Editing a minibinder against a Pseudooceanicola atlanticus histidine kinase

The target is a histidine kinase from Pseudooceanicola atlanticus, possibly a single domain of it: MLCEDEAIVAMDLQFMLEDLGYDVIGPFADMKSAKAALNDTMPDIAVLDVNLRDGHVFPLADMLMDKGVRLIFHSGHVDGPEINRRYPDAETCMKPIDPARLKTVLPATPA

The starting minibinder is: QIILYYVSPRNRRLIDNAGREVFRERRERHFESEYDFIEFMAAFLRDFSRESGVSKEKVLTVMYQKFPEYVEFLERLRRIINQ

Co-folded model of the target and the binder:
């Protein structure tokens, strides 16, 4: 699942993930649309921006973590300490993300 | 109001590859603004459309289908592509 509010960033990440062999659920600009999509399918991995159009991503991230979804945060420097406290096992990628960093934090094989 | 065109599986793959190439170029080049990138993206996709024979309308159809939540950006792209 990919959640990002900025169009160029969302498109960049979508195409990056497709090049790595993933089927992408999204991208979603807000939590409401992402939550609605979970009624139809459950992702193995979520790549999340902290700030979406309808607020901070944490309510969605909590739901996904409770379902066993692996979390990867795509965040600015300011958000790092809060993400580390709340999700100590989650990966964090600094903005802007590059393909090499994304490849290192993702599982080797999509399901 | 958006008019969506039929895009064959082959042409969808060609358009997807063109989109990936645009963003590879973005990562290799330093654009000073979002507007400079949108102009580059529009020019790149116009050239792709001319060279491949895939219409600009079909290119835009795929972009709207992949990115339905980013309509404001896609409308800007559409206007520039059609200049």
């Amino acid at each position: 699942m990919l959640c990002e509010d900025e169009a160029i960033v969302a498109m960049d990440l979508q195409f990056m993930l497709e090049d790595l062999g993933y089927d992408v659920i999204g991208p979603f600009a807000d939590m409401k649309s992402a939550k609605a999509a979970l009624n139809d399918t459950m992702p193995d991995i979520a790549v999340l921006d902290v700030n979406l159009r309808d607020g901070h991503v944490f309510p969605l991230a909590d739901m996904l973590m409770d379902k066993g979804v692996r979390l990867i945060f795509h965040s600015g420097h300011v958000d790092g300490p809060e993400i580390n406290r709340r999700y100590p096992d989650a990966e964090t990628c600094m903005k802007p993300i590059d393909p090499a960093r994304l490849k290192t934090v993702l599982p080797a094989t999509p399901a | 109001q958006i008019i969506l065109y039929y895009v064959s599986p082959r042409n969808r793959r060609l358009i997807d590859n063109a989109g990936r190439e645009v963003f590879r170029e973005r990562r290799e080049r330093h654009f000073e603004s979002e507007y400079d990138f949108i102009e580059f993206m529009a020019a790149f996709l116009r050239d792709f459309s001319r060279e491949s024979g895939v219409s600009k309308e079909k290119v835009l159809t795929v972009m709207y289908q992949k990115f339905p939540e980013y309509v404001e950006f896609l409308e800007r792209l559409r206007r520039i592509i059609n200049q």

All structures and outcomes here come from computer prediction, not laboratory measurement.

What do Ile3Arg and Glu28Ala do to the starting binder, where neither Ile3 in the opening loop nor Glu28 in helix 1 steadily touches the target? Predicted binding is greatly reduced, so the starting design remains the current lead. The mutant cannot be placed reliably on the target, and the contacts do not explain why.

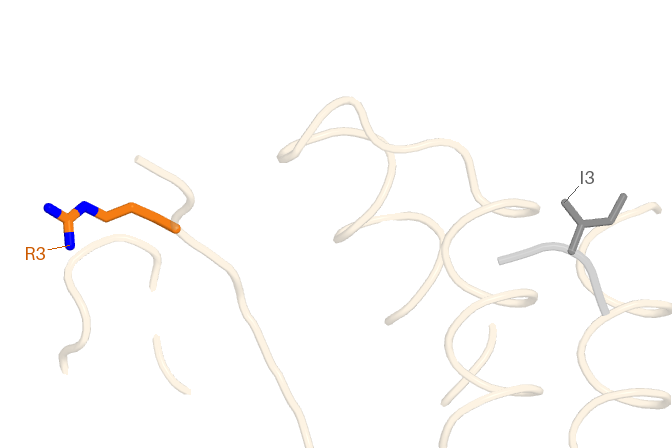
Ile3Arg is overlaid on the earlier pose, old side chain gray and new orange, with no target residue (blue in other close-ups) near enough to draw. These views use one predicted model apiece and draw its polar contacts as dashes; the discussion ignores those that don't recur across predictions.

What about Ile2Pro in the opening loop and Asp47Arg in helix 2, which also replace residues without lasting target contacts? Predicted binding is improved, and both edits enter the current lead. Neither new residue engages the target, so the benefit is probably indirect and cannot be assigned to either edit.

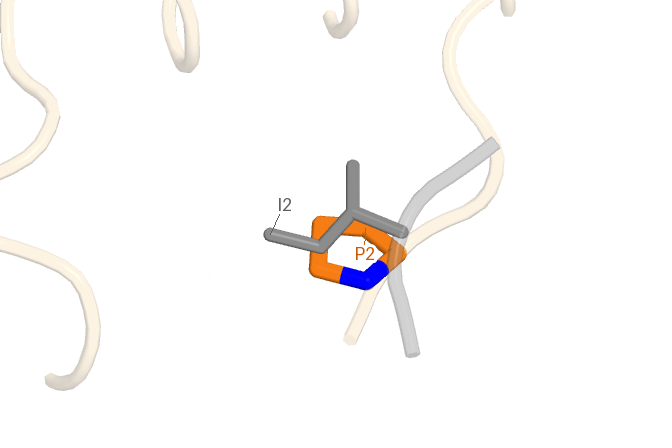
Ile2Pro is shown, with no target residue close enough to draw.

Binder Arg26 in helix 1 rests against target Ile8 and forms a salt bridge with target Asp12. What follows from Arg26Lys, together with Glu28Ala outside the interface? Predicted binding is sharply reduced, and the edits are dropped. No dependable bound arrangement emerges. Lysine keeps the charge but may lack the reach and hydrogen-bonding geometry of arginine, although its effect is not isolated here.

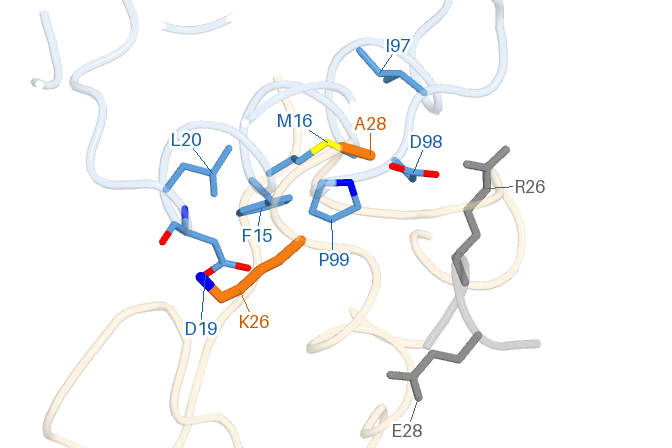
Arg26Lys and Glu28Ala are overlaid on the earlier pose, with target residues including Phe15, Met16, Asp19 and Pro99.

How does Glu28Ala fare with Asp16Asn, at a helix 1 position that only grazes target Phe15? Predicted binding is essentially unchanged, and the current lead stays. Binder Asn16 still grazes the same ring. Binder Lys66 gains contact with target Gln14, while binder Phe23 loses target Ile8 and binder Tyr70 loses a hydrogen bond to the target Phe28 backbone. Glu28Ala seems tolerable, which casts suspicion on its earlier partners, Ile3Arg and Arg26Lys.

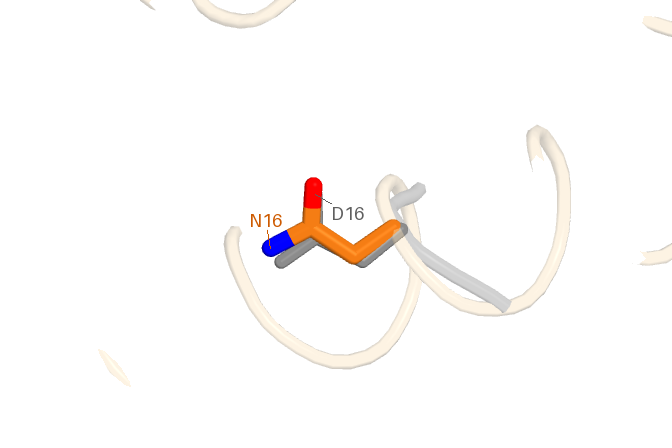
Asp16Asn is shown, with no target residue in drawing range.

What happens with Asp16Lys, beside target Phe15, and Phe37Tyr, where the binder's helix 2 leans on target Ile8? The mutant is set aside with predicted binding much reduced. Binder Tyr37 keeps that contact and hydrogen-bonds to target Asp12, and binder Lys16 brushes target Glu18. Binder Val22 and Phe23 gain packing, but binder Arg20 loses target Phe15 and its salt bridges to target Glu18 and Asp19. Helix 1 may shift, giving up more than the new contacts repay.

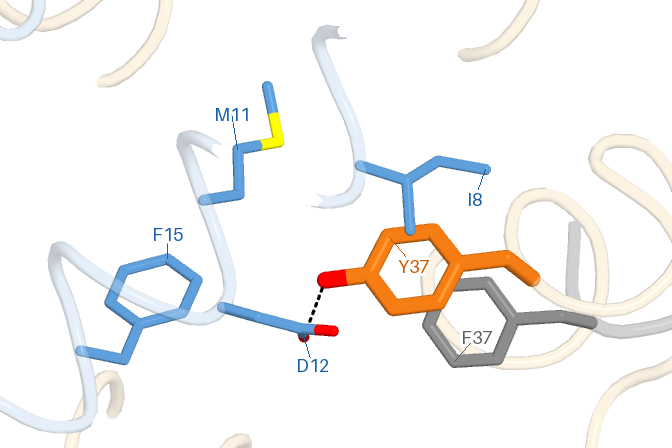
Phe37Tyr appears with target Ile8, Met11, Asp12 and Phe15.

Does anything change when Gln1Ser accompanies Glu28Ala, given that neither old residue has a steady partner on the target? Predicted binding is improved, and the current lead now carries these edits along with Ile2Pro and Asp47Arg. Binder Ser1 and Ala28 also stay clear of the target, so direct contacts offer no explanation.

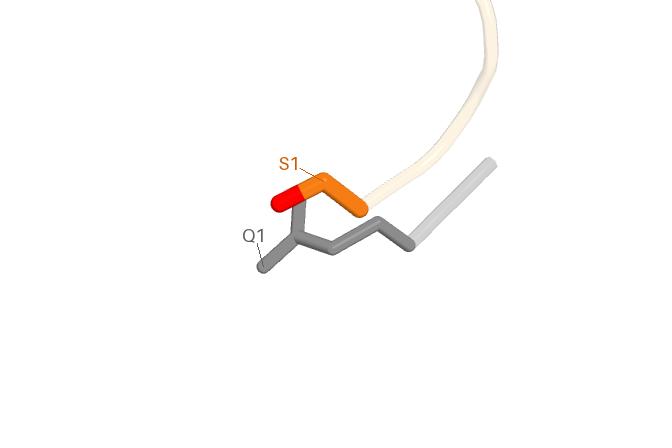
Gln1Ser is shown, with no target residue near enough to include.

Binder Phe67, in the loop after helix 3, nestles among target Met11, Gln14, Phe15 and Pro27. What comes of Phe67Leu with Arg26Ile, which replaces a partner of target Ile8 and Asp12? Predicted binding is heavily reduced, and neither edit is kept. The binder's placement becomes uncertain. Isoleucine cannot form the salt bridge, and leucine offers less surface than an aromatic ring; either loss could be responsible.

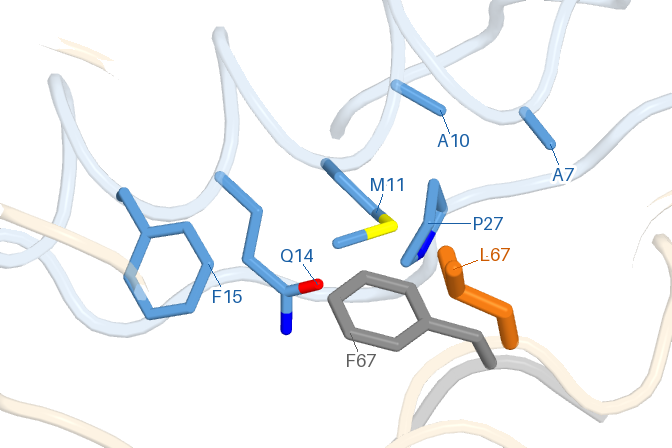
Phe67Leu appears with target Ala7, Ala10, Met11, Gln14, Phe15 and Pro27.

In helix 1, binder Arg20 lies against target Phe15 and pairs with target Glu18 and Asp19, while binder Phe23 covers target Met11, Asp12 and Phe15. What do Arg20Gly and Phe23His do? They leave predicted binding far below that of the current lead, with no trustworthy complex. Glycine removes the salt bridges and may loosen the helix, and the more polar histidine probably suits the methionine and phenylalanine surface less well.

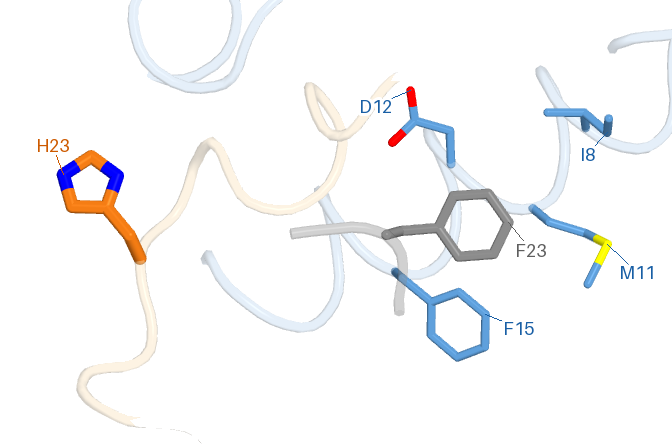
Phe23His is overlaid on the earlier pose beside target Ile8, Met11, Asp12 and Phe15.

Binder Glu34 in helix 2 touches target Ile8. The binder's loop residue Tyr70 hydrogen-bonds to the target Glu4 backbone and sits among target Asp5, Glu6, Ala7, Ala10, Pro27 and Ala29. How do Glu34Tyr and Tyr70Lys fare? Predicted binding is greatly reduced, and the pair is discarded. No clear binding position is found. Despite the nearby acids, a flexible lysine probably cannot replace the ring's broad packing, though added bulk at binder position 34 may also matter.

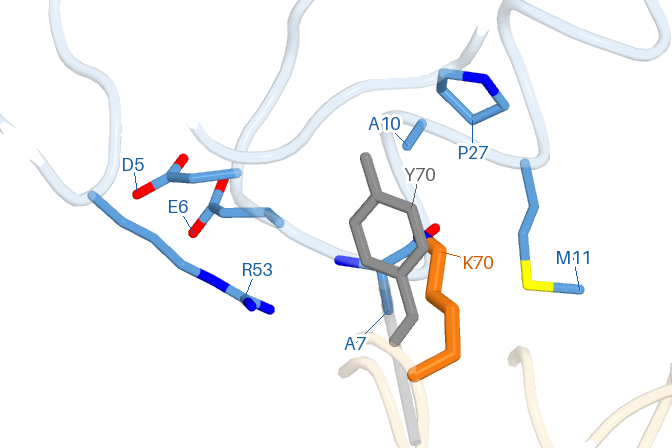
Tyr70Lys is overlaid on the earlier pose, among target residues including Asp5, Glu6, Ala7, Ala10 and Pro27.

Binder Glu69 lies on target Phe28 and hydrogen-bonds to target Ser33, to the target Ala29 backbone and, through its own backbone, to target Arg53. It also sits near the like charge of target Asp30. What results from Glu69Lys plus Tyr70Gly, which removes the neighboring ring? Predicted binding is severely reduced, and the current lead stands. Binder Lys69 merely skims target Pro27, and binder Gly70 hardly reaches target Ala7. Binder Arg20, Phe67 and Phe73 lose contacts too. Any relief of charge repulsion seems outweighed by the loop's lost packing and hydrogen bonds.

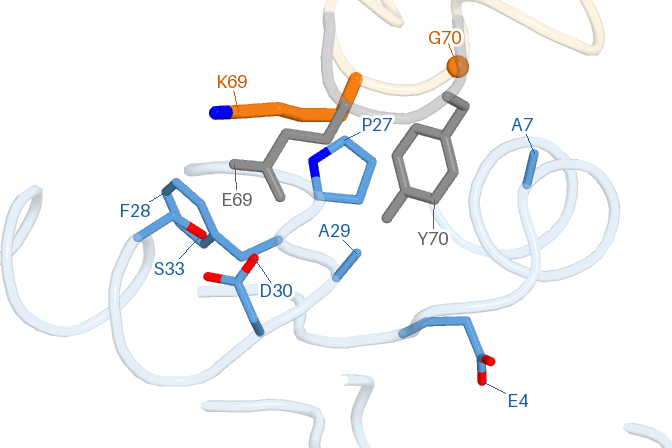
Tyr70Gly and Glu69Lys appear with target Glu4, Ala7, Pro27, Phe28, Ala29, Asp30 and Ser33.

What if Phe23Val shrinks the side chain over target Met11, Asp12 and Phe15, while Glu69Trp enlarges the one on target Phe28? A large reduction in predicted binding rules the pair out. Binder Val23 keeps the same neighbors. Binder Trp69 lies against target Phe28 and Ser33 and retains the backbone bond to target Arg53, but loses the hydrogen bonds to target Ala29 and Ser33. The salt bridge from binder Arg24 to target Asp19 also disappears. Touching similar residues probably does not make up for missing polar bonds or a smaller buried surface.

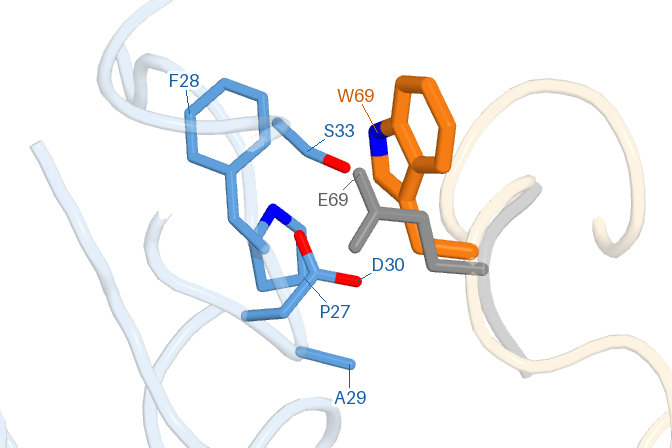
Glu69Trp appears with target Pro27, Phe28, Ala29, Asp30 and Ser33.

Binder Lys66 in helix 3 runs along target Phe15 and forms a salt bridge with target Glu18. What is the effect of Lys66Ser with Phe37Met, at the contact with target Ile8? Predicted binding is strongly reduced, so both are left behind. The modelled complex is too uncertain to interpret. Serine lacks lysine's length and charge, and flexible methionine may support the interface less firmly than a ring.

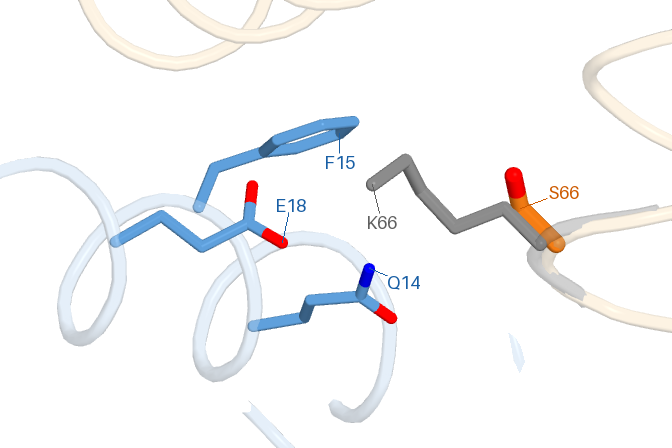
Lys66Ser appears with target Gln14, Phe15 and Glu18.

How does the current lead respond to Ser1Gln and Ile3Pro, at opening-loop positions with no persistent target contact? Predicted binding is reduced, though less drastically, and the edits are not adopted. Neither new residue engages the target, while binder Tyr70 loses contact with target Asp5. Undoing Gln1Ser or constraining the backbone with proline could matter, but the contacts reveal little.

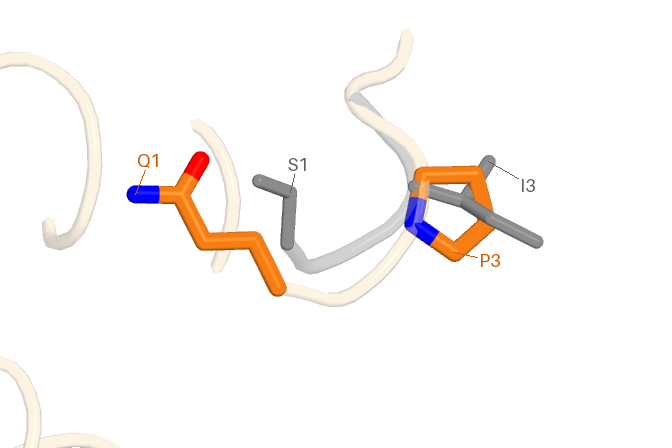
Ser1Gln and Ile3Pro are shown, with no target residue close enough to draw.

Binder Arg24 in helix 1 pairs with target Asp19, and binder Glu69 hydrogen-bonds to target Ala29 and Ser33. Where do Arg24Ile and Glu69Ile leave the design? Its predicted binding is far reduced, and the current lead is retained. The mutant has no convincing position on the target. Isoleucine's side chain supplies neither charge nor hydrogen bonds, which likely makes it a poor match for one or both polar sites.

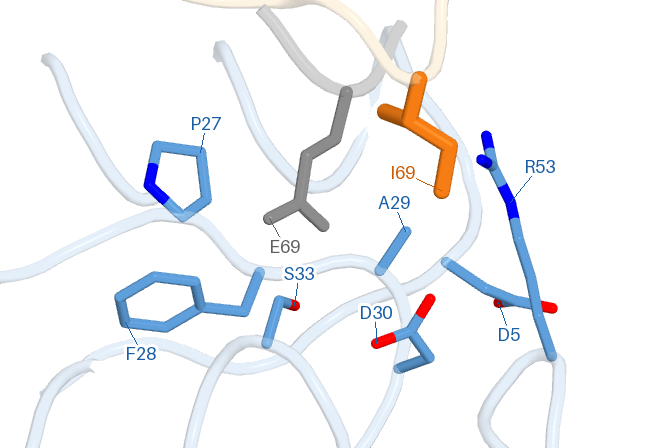
Glu69Ile is overlaid on the earlier pose, near target residues including Phe28, Ala29, Asp30, Ser33 and Arg53.

What do Phe23Val and Phe37Val do, replacing one ring over target Met11, Asp12 and Phe15 and another against target Ile8? Predicted binding is greatly reduced, and both rings stay. Binder Val37 still reaches target Ile8, but binder Val23 loses target Met11, which binder Met63 now touches. Binder Arg27 also loses its salt bridge to target Asp12. Valine may underfill the interface and is less suited to helices. Both mutants containing Phe23Val fare badly, although neither isolates it.

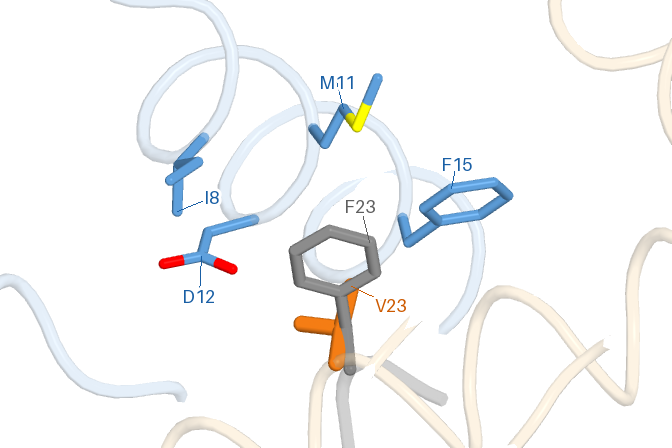
Phe23Val appears with target Ile8, Met11, Asp12 and Phe15.

Binder Arg27 in helix 1 forms that salt bridge with target Asp12 and rests on target Met16 and Pro99. What follows from Arg27His with Asp16Ser, at the fringe of target Phe15? This mutant is passed over, its predicted binding sharply reduced. Binder His27 keeps the packing partners but replaces the salt bridge with a hydrogen bond, and binder Ser16 lightly touches target Phe15 and Glu18. Binder Met63 and Leu74 gain contact with target Met11, while binder Arg20 loses its bridge to target Glu18. Histidine is short and mostly neutral, so weaker charge pairing is a plausible cause.

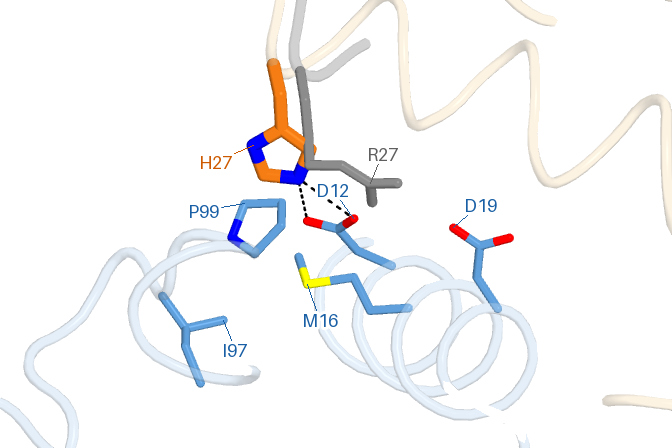
Arg27His appears with target Asp12, Met16, Asp19, Ile97 and Pro99.

The best design carries Gln1Ser, Ile2Pro, Glu28Ala and Asp47Arg, with predicted binding greatly improved over the start: SPILYYVSPRNRRLIDNAGREVFRERRARHFESEYDFIEFMAAFLRRFSRESGVSKEKVLTVMYQKFPEYVEFLERLRRIINQ

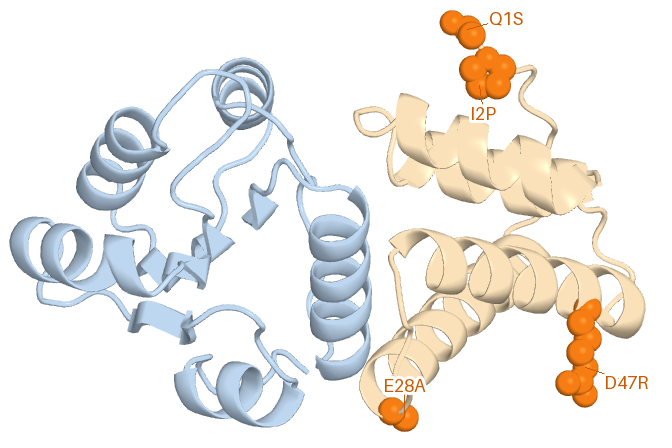
The final complex shows the target in pale blue and the binder in pale orange, with side chains that differ from the start as orange spheres.

The predictions favor a binder with an aromatic center bordered by long, positive side chains. Binder Phe23, Phe37, Phe67 and the untested Phe73 cover the target patch around Ile8, Met11 and Phe15. Binder Arg26 and Arg27 pair with target Asp12, while binder Arg20, Arg24 and Lys66 meet the acidic patch of target Glu18 and Asp19. In the binder's loop, Glu69 supplies hydrogen bonds and Tyr70 adds a broad ring and a bond to the target backbone.

Because the edits come in pairs, individual preferences remain inferences. The predictions disfavor shrinking those rings or making them more polar, shortening or neutralizing the positive side chains, and replacing binder Glu69 with a hydrophobic or positive residue. The predicted gains come from keeping all these interface residues and editing positions without steady target contacts, though such positions, notably binder Ile3, are not necessarily safe to change.